Substitutions in a minibinder for a Leptospira cyclic nucleotide-binding domain protein

The target was a cyclic nucleotide-binding domain-containing protein from Leptospira, possibly represented here by a single domain. Its binding site ran along the long C-terminal helix and spread onto neighboring helices, strands and loops.

Target sequence: MNILEFMQNISTQVYLRGDVIFREGDPHDGSMYCVMSGMFAVTKRLPDGSQEIIKGLGPGEFFGELSLLTRRPRAMTISVVSTNARVGILRDDQFEKLARINTHFLFQLTKSTVEKLHRAEARLTELDKLLEEIKKDDEK

Starting binder sequence: LPNLDNDEGLPPSELRFRNSLRVLLALREARDRVIDRFDERLREIEDLISRGKASEAFQRRFRSIEKRLDGMV

The predicted pose of the binder on its target:
């Protein structure tokens, strides 16, 4: 099966502005998503109950993939911010099939994860430096 | 998804695929560890701020770092 045939065989769903694909804390359902058209917001709930927009998602991007792999509850809320949007829906078995027929897919997921990890490590280093500075001053 | 605990008798193409998955899972675990350490550092800094041990300049730097955590959560 080539990539074009695979894409023809996956389920798609159309959404409208304000629709929610899944919410933070939802149990995993064995699905991940591929943005086909439109724009989505990734949000997280703050302690005061409000939502903070973390980033946007556009065509060609994937979401929900690592929650699927780890079987943990959804970490973020995904909602539609464009007038309408379309996703491809990939179940666990379809994720494996896509990853096998398109090596670029796994590369893109790996690259995204490395970039996130790299940013996180940089921020941790900045915090360690701040902690060293404040502890040094407190000793004086 | 395939069982990653045993590679016996697998063709090279299956080994390459499984190794790619192992890399992705290892990166996820490393990310989770960094997040845990980051949360630990946040709690330490907030405690120092609450005890009046941090200047306003320090607090601005801390809040800047805290806001740049998008994509980690």
């Amino acid at each position: 099966m080539n990539i074009l045939e695979f894409m023809q065989n996956i389920s798609t769903q159309v959404y409208l502005r304000g629709d929610v694909i899944f919410r933070e804390g939802d149990p995993h359902d064995g699905s991940m998503y591929c943005v086909m058209s439109g724009m989505f917001a990734v949000t997280k709930r703050l302690p005061d109950g409000s939502q903070e927009i973390i980033k946007g998602l556009g065509p060609g991007e994937f979401f929900g993939e690592l929650s699927l792999l780890t079987r943990r509850p959804r970490a973020m809320t995904i909602s539609v911010v464009s007038t309408n949007a379309r996703v491809g829906i990939l179940r666990d078995d379809q994720f494996e099939k896509l990853a096998r027929i398109n090596t670029h897919f796994l590369f893109q997921l790996t690259k995204s994860t490395v970039e996130k990890l790299h940013r996180a490590e940089a921020r941790l280093t900045e915090l360690d430096k701040l902690l060293e500075e404040i502890k040094k001053d407190d000793e004086k | 998804l395939p069982n990653l605990d045993n590679d016996e008798g697998l063709p090279p193409s299956e080994l390459r695929f499984r190794n790619s998955l192992r890399v992705l899972l290892a990166l996820r675990e490393a990310r989770d560890r960094v997040i845990d350490r980051f949360d630990e550092r946040l709690r330490e800094i907030e405690d120092l701020i609450s005890r009046g041990k941090a200047s306003e300049a320090f607090q601005r730097r801390f809040r800047s770092i805290e806001k740049r955590l998008d994509g980690m959560v």

The binder had 73 residues and two helices, both of which lay against the target. Each trial altered the best design so far, called the template. All structures and binding effects described here were computed predictions, and none came from experiment.

Trial 1. Variant F17I, assessed against the target, showed a predicted loss in affinity. In the binder's first helix, F17 had rested against target residues E96, A99, R100 and L106. The variant could not be placed reliably on the target, so its contacts were unknown. The shorter, branched isoleucine may have been unable to cover the surface that the flat ring had occupied. Phenylalanine was retained.

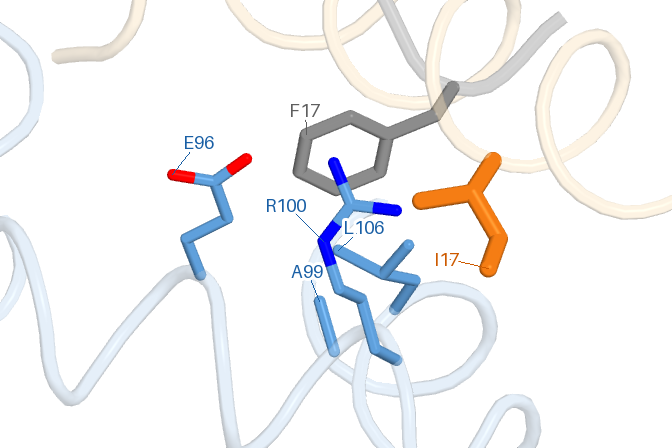
F17I is shown with the old side chain in gray, the new one in orange, and target residues E96, A99, R100 and L106 in blue. The close-ups each come from a single predicted structure, whose polar contacts are dashed; a bond that most other predictions lack is treated as absent in the text.

Trial 2. A30L appeared to have no effect on predicted binding. Alanine at this first-helix position already touched target L117, and leucine reached no further partner, although binder V73 picked up a contact with target I78. The extra nonpolar bulk seemed to add little, and the template stood.

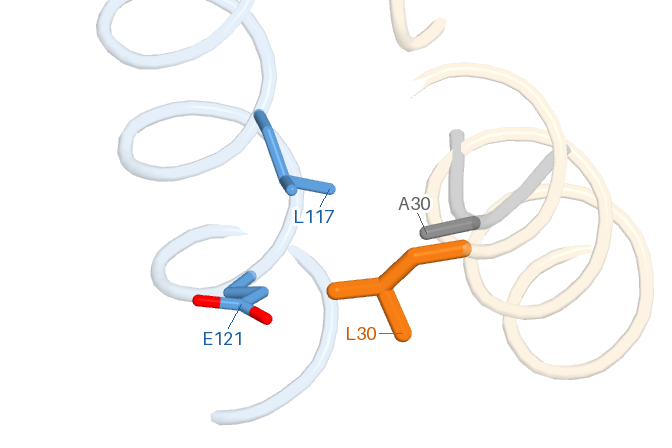
A30L is shown beside target residues L117 and E121.

Trial 3. L27A in the binder, when compared with the template, produced equivalent predicted binding. Leucine had leaned from the first helix onto target V114, whereas alanine met the adjacent T113. A large side chain was apparently dispensable here, but the substitution was not carried forward.

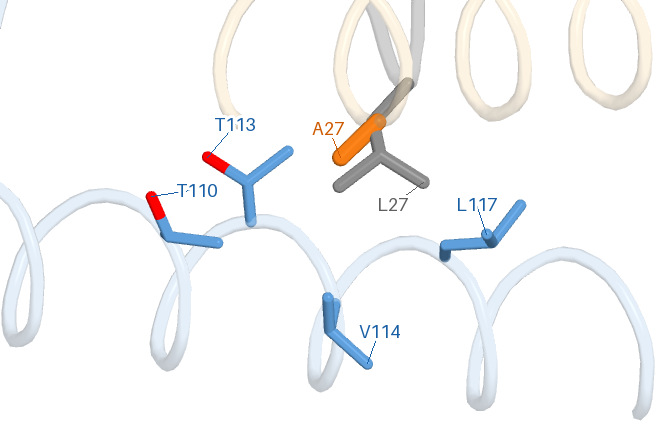
L27A is shown with target residues T110, T113, V114 and L117.

Trial 4. What D32G did to predicted binding, relative to the template, was improve it. In the first helix, D32 had formed a salt bridge with target R72, which glycine only grazed. Binder D36 took over that salt bridge, while binder R28 and R31 gained contacts with target T113 and K116, respectively. Removing the side chain may have let the helix settle more favorably without sacrificing the charge pairing. The variant became the template.

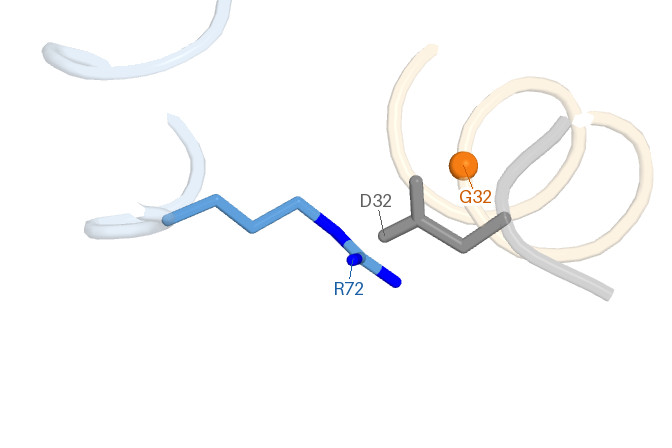
D32G is shown beside target residue R72.

Trial 5. Variant R28A gave a computed gain in affinity. This first-helix arginine had touched target E65, L66, L69 and T113, with hydrogen bonds to T113 and the E65 backbone. Alanine kept only the L69 contact, and binder R31 now reached target L66. Burying a long, charged side chain among leucines may have cost more than its hydrogen bonds repaid. R28A joined D32G in the template.

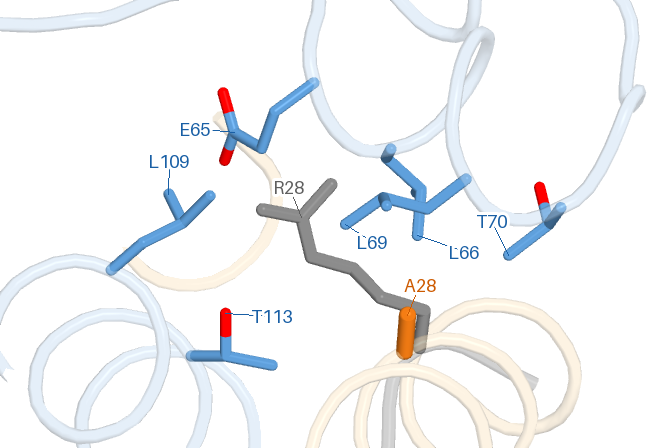
R28A is shown among target residues E65, L66, L69, T70, L109 and T113.

Trial 6. R68K appeared to leave modelled binding unchanged. In the second helix, R68 had paired with target E126 and made a backbone hydrogen bond to target R123, while lying near that residue's positive charge. Lysine kept the hydrogen bond and packing with R123 but lost both the salt bridge and the close approach of like charges, effects that may have cancelled. Arginine stayed.

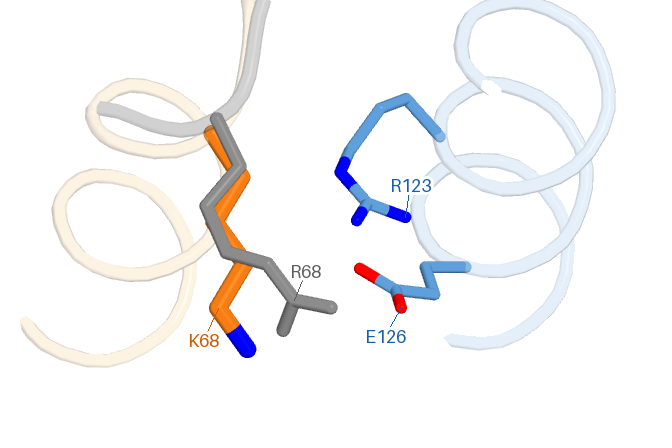
R68K is shown with target residues R123 and E126.

Trial 7. R61I, when compared with the template, produced equivalent computed binding. Isoleucine preserved this second-helix position's contact with target L130 but gave up the salt bridge to target E133. Salt bridges exposed to water often contribute little net energy, which could explain the tolerance. The template was unchanged.

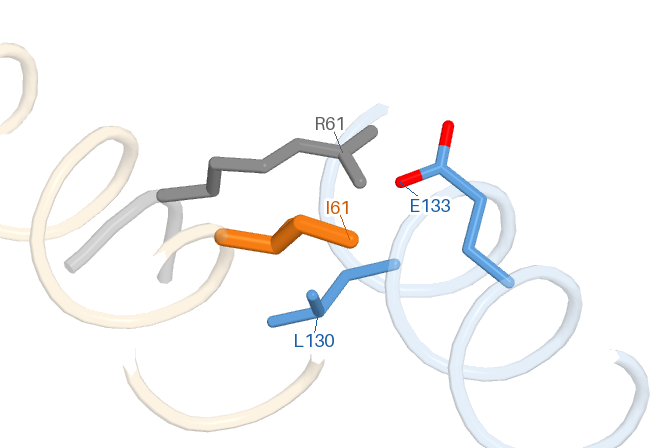
R61I is shown with target residues L130 and E133.

Trial 8. What F17Y did to predicted binding was essentially nothing. In the template, F17 lay against target A99, R100 and L106, and tyrosine kept these partners while also touching E96. Taken with F17I, this suggested that the patch favored an aromatic ring and could accommodate an added hydroxyl. Phenylalanine remained in place.

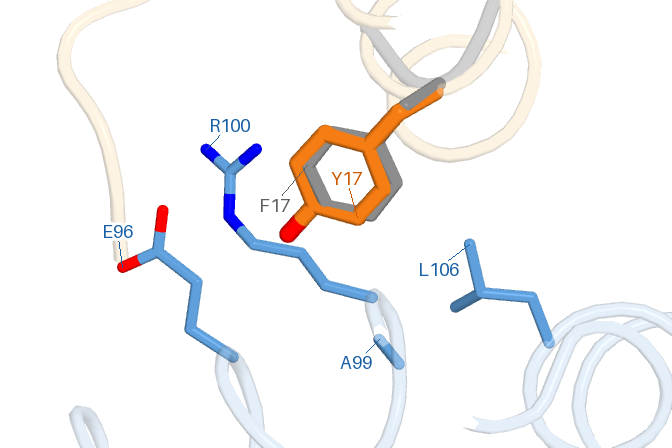
F17Y is shown with target residues E96, A99, R100 and L106.

Trial 9. Variant P2S, assessed against the target, showed no change in predicted affinity. Proline in the binder's N-terminal loop had rested on target E96, and serine replaced that packing with side-chain and backbone hydrogen bonds. Such bonds compete with water, and a loop without proline may be more costly to order. The substitution was set aside.

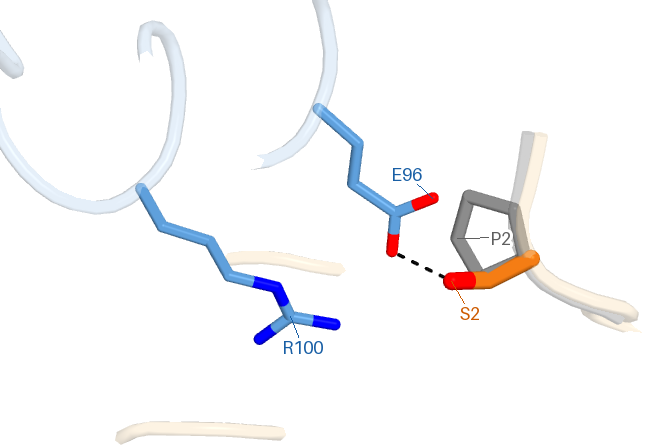
P2S is shown beside target residues E96 and R100.

Trial 10. F62I appeared to have no effect on computed binding. The second-helix phenylalanine had contacted target P47, L127 and L130, and isoleucine lost touch with L127. Binder L42 now met that target leucine, perhaps compensating for the missing ring. The template kept F62.

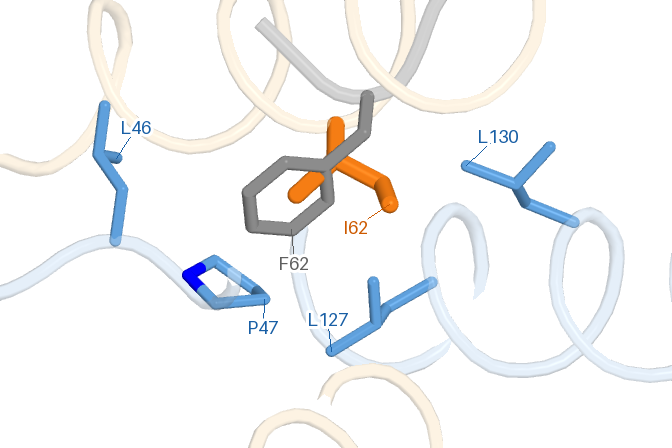
F62I is shown among target residues L46, P47, L127 and L130.

Trial 11. V73H, when compared with the template, produced equivalent predicted binding. The binder's last residue had touched target V42 and K55, and histidine added M76. Other contacts came and went, including the loss of one between binder L69 and target I54. The chain end seemed able to accept a larger, more polar residue without benefiting from it, and valine was retained.

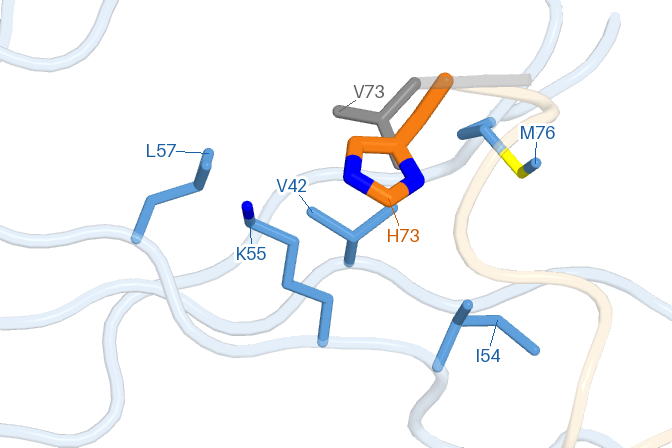
V73H is shown with target residues V42, I54, K55, L57 and M76.

Trial 12. Relative to the template, R68W did essentially nothing to modelled binding. Tryptophan lay across target R123, E126 and L127, giving up arginine's salt bridge and backbone hydrogen bond but also removing a positive charge near R123. As with lysine, the gains and losses may have balanced. The variant was not adopted.

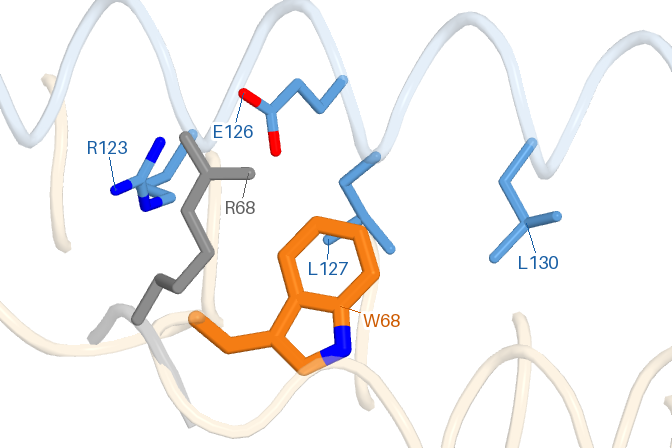
R68W is shown with target residues R123, E126, L127 and L130.

Trial 13. Variant R31Y gave no change in computed affinity. From the first helix, R31 had formed a salt bridge with target E65 and lain against L66, L117 and the similarly charged K116. Tyrosine kept the packing and extended it to target A120. Broader contact and relief of repulsion plausibly offset the lost salt bridge. The template kept arginine.

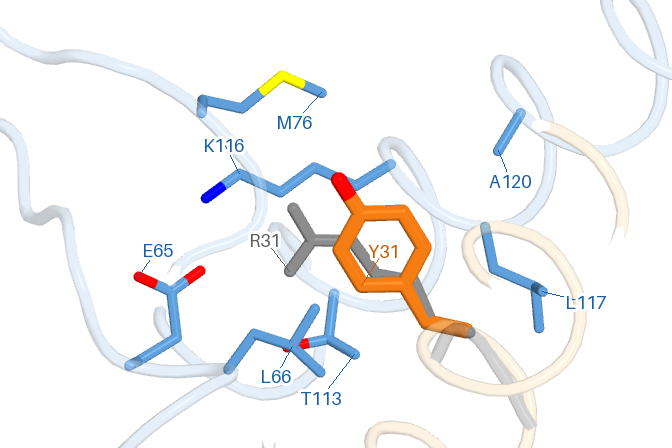
R31Y is shown among target residues including E65, L66, K116, L117 and A120.

Trial 14. F38I and F58Q, made together, appeared to improve predicted binding. In the first helix, I38 kept the former ring's contacts with target L124 and L127 and exchanged R123 for A120. In the second, Q58 still lay against target L130 and I134 and added a hydrogen bond to D137. Binder L42, E44 and I45 also gained contacts along the target's long helix. Closer helix packing, the new hydrogen bond or both could have been responsible, since neither substitution was tested alone. Both entered the template.

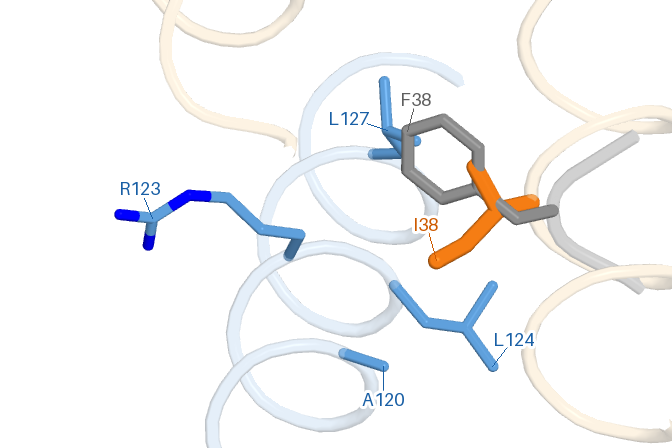
F38I is shown with target residues A120, R123, L124 and L127.

Trial 15. R68P, when compared with the template, produced equivalent modelled binding. Proline abandoned arginine's interactions with target R123 and E126 and touched I53 on a target strand. The neighboring binder residues L69 and D70 lost contacts, while binder I65 gained one with target L130. Proline usually disrupts helices, but may have been tolerated this near the end of one. It was not carried forward.

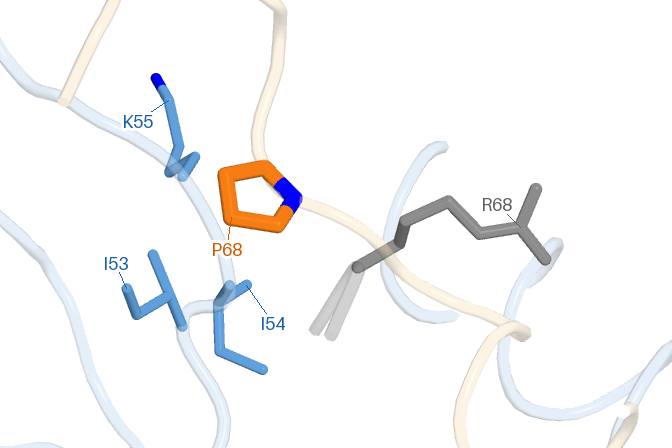
R68P is shown with target residues I53, I54 and K55, with the old binder superimposed on the new pose.

Trial 16. What A54Y did to predicted binding, relative to the template, was reduce it. Both residues touched target I134 from the loop between the binder's helices. With tyrosine, however, binder I45 lost its contacts with target L127 and L130, and binder D39 came near the similarly charged target E24. The bulky ring may have shifted the binder in a way that new contacts elsewhere could not make up for. Alanine was retained.

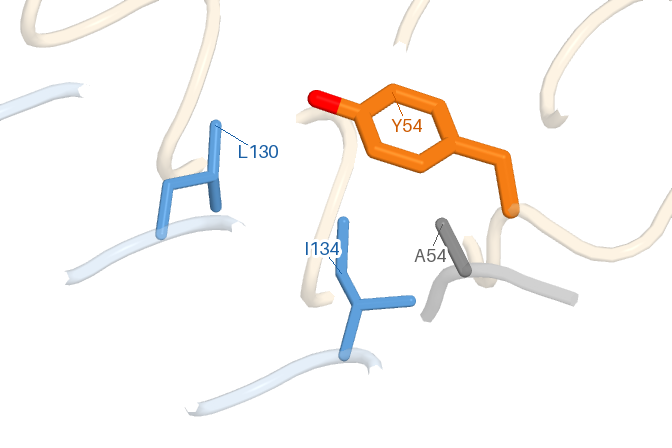
A54Y is shown with target residues L130 and I134, with the old binder superimposed on the new pose.

Trial 17. Variant E66V, assessed against the target, showed a predicted gain in affinity. Glutamate in the second helix had lain against L46 on a target strand. Valine kept that contact and added target E52, although binder R68, L69 and M72 each gave up an interaction. A nonpolar side chain probably suited the leucine better and avoided placing a negative charge near E52. The substitution was kept.

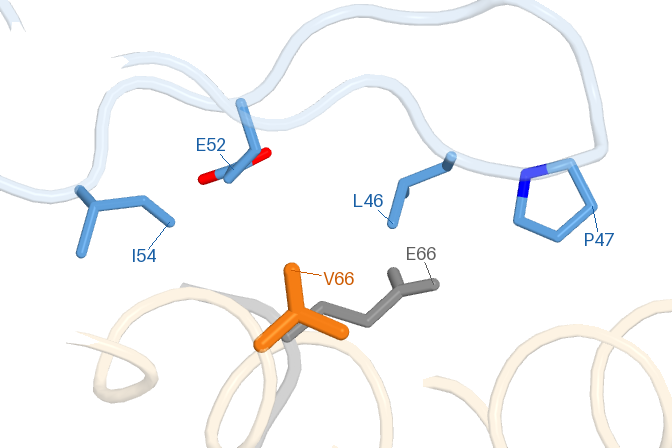
E66V is shown with target residues L46, P47, E52 and I54.

The best design overall carried R28A, D32G, F38I, F58Q and E66V. It was predicted to bind far better than the starting design, and its interface was modelled with confidence.

Final binder sequence: LPNLDNDEGLPPSELRFRNSLRVLLALAEARGRVIDRIDERLREIEDLISRGKASEAQQRRFRSIVKRLDGMV

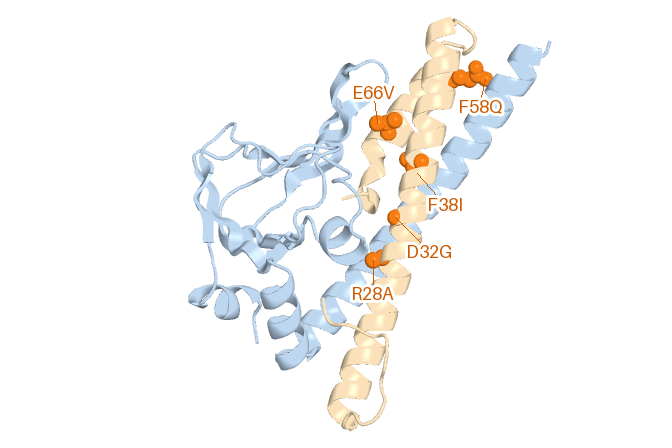
The whole final complex is shown with the target in pale blue, the binder in pale orange, and side chains that differ from the start as orange spheres.

The predictions favored a binder that laid a largely nonpolar face along the target's long helix. Binder L24, V34, I38, L42, I45, L48, F62 and I65 followed it from target L109 to I134, though most of these positions were never varied. Salt bridges accompanied this packing, including those from binder E14, D36 and R41 to target R100, R72 and D128, respectively. At binder position 17, an aromatic ring, either phenylalanine or tyrosine, was preferred against target A99, R100 and L106.

Small residues were favored at binder positions 28 and 32, facing target L69 and R72, and at position 54 beside target I134. Isoleucine at binder position 38 and glutamine at 58 were favored as a pair, as was a compact nonpolar residue at 66 near target L46 and E52. Binder positions 2, 27, 30, 31, 61, 62, 68 and 73 tolerated the replacements tried without predicted benefit.

The choices to avoid in the binder, according to the predictions, were isoleucine at 17, arginine at 28, acidic residues at 32 and 66, and a bulky ring at 54. Extra contacts alone were a poor guide to predicted affinity, which seemed to depend more on whether a side chain's size and polarity let its neighbors sit well against the target.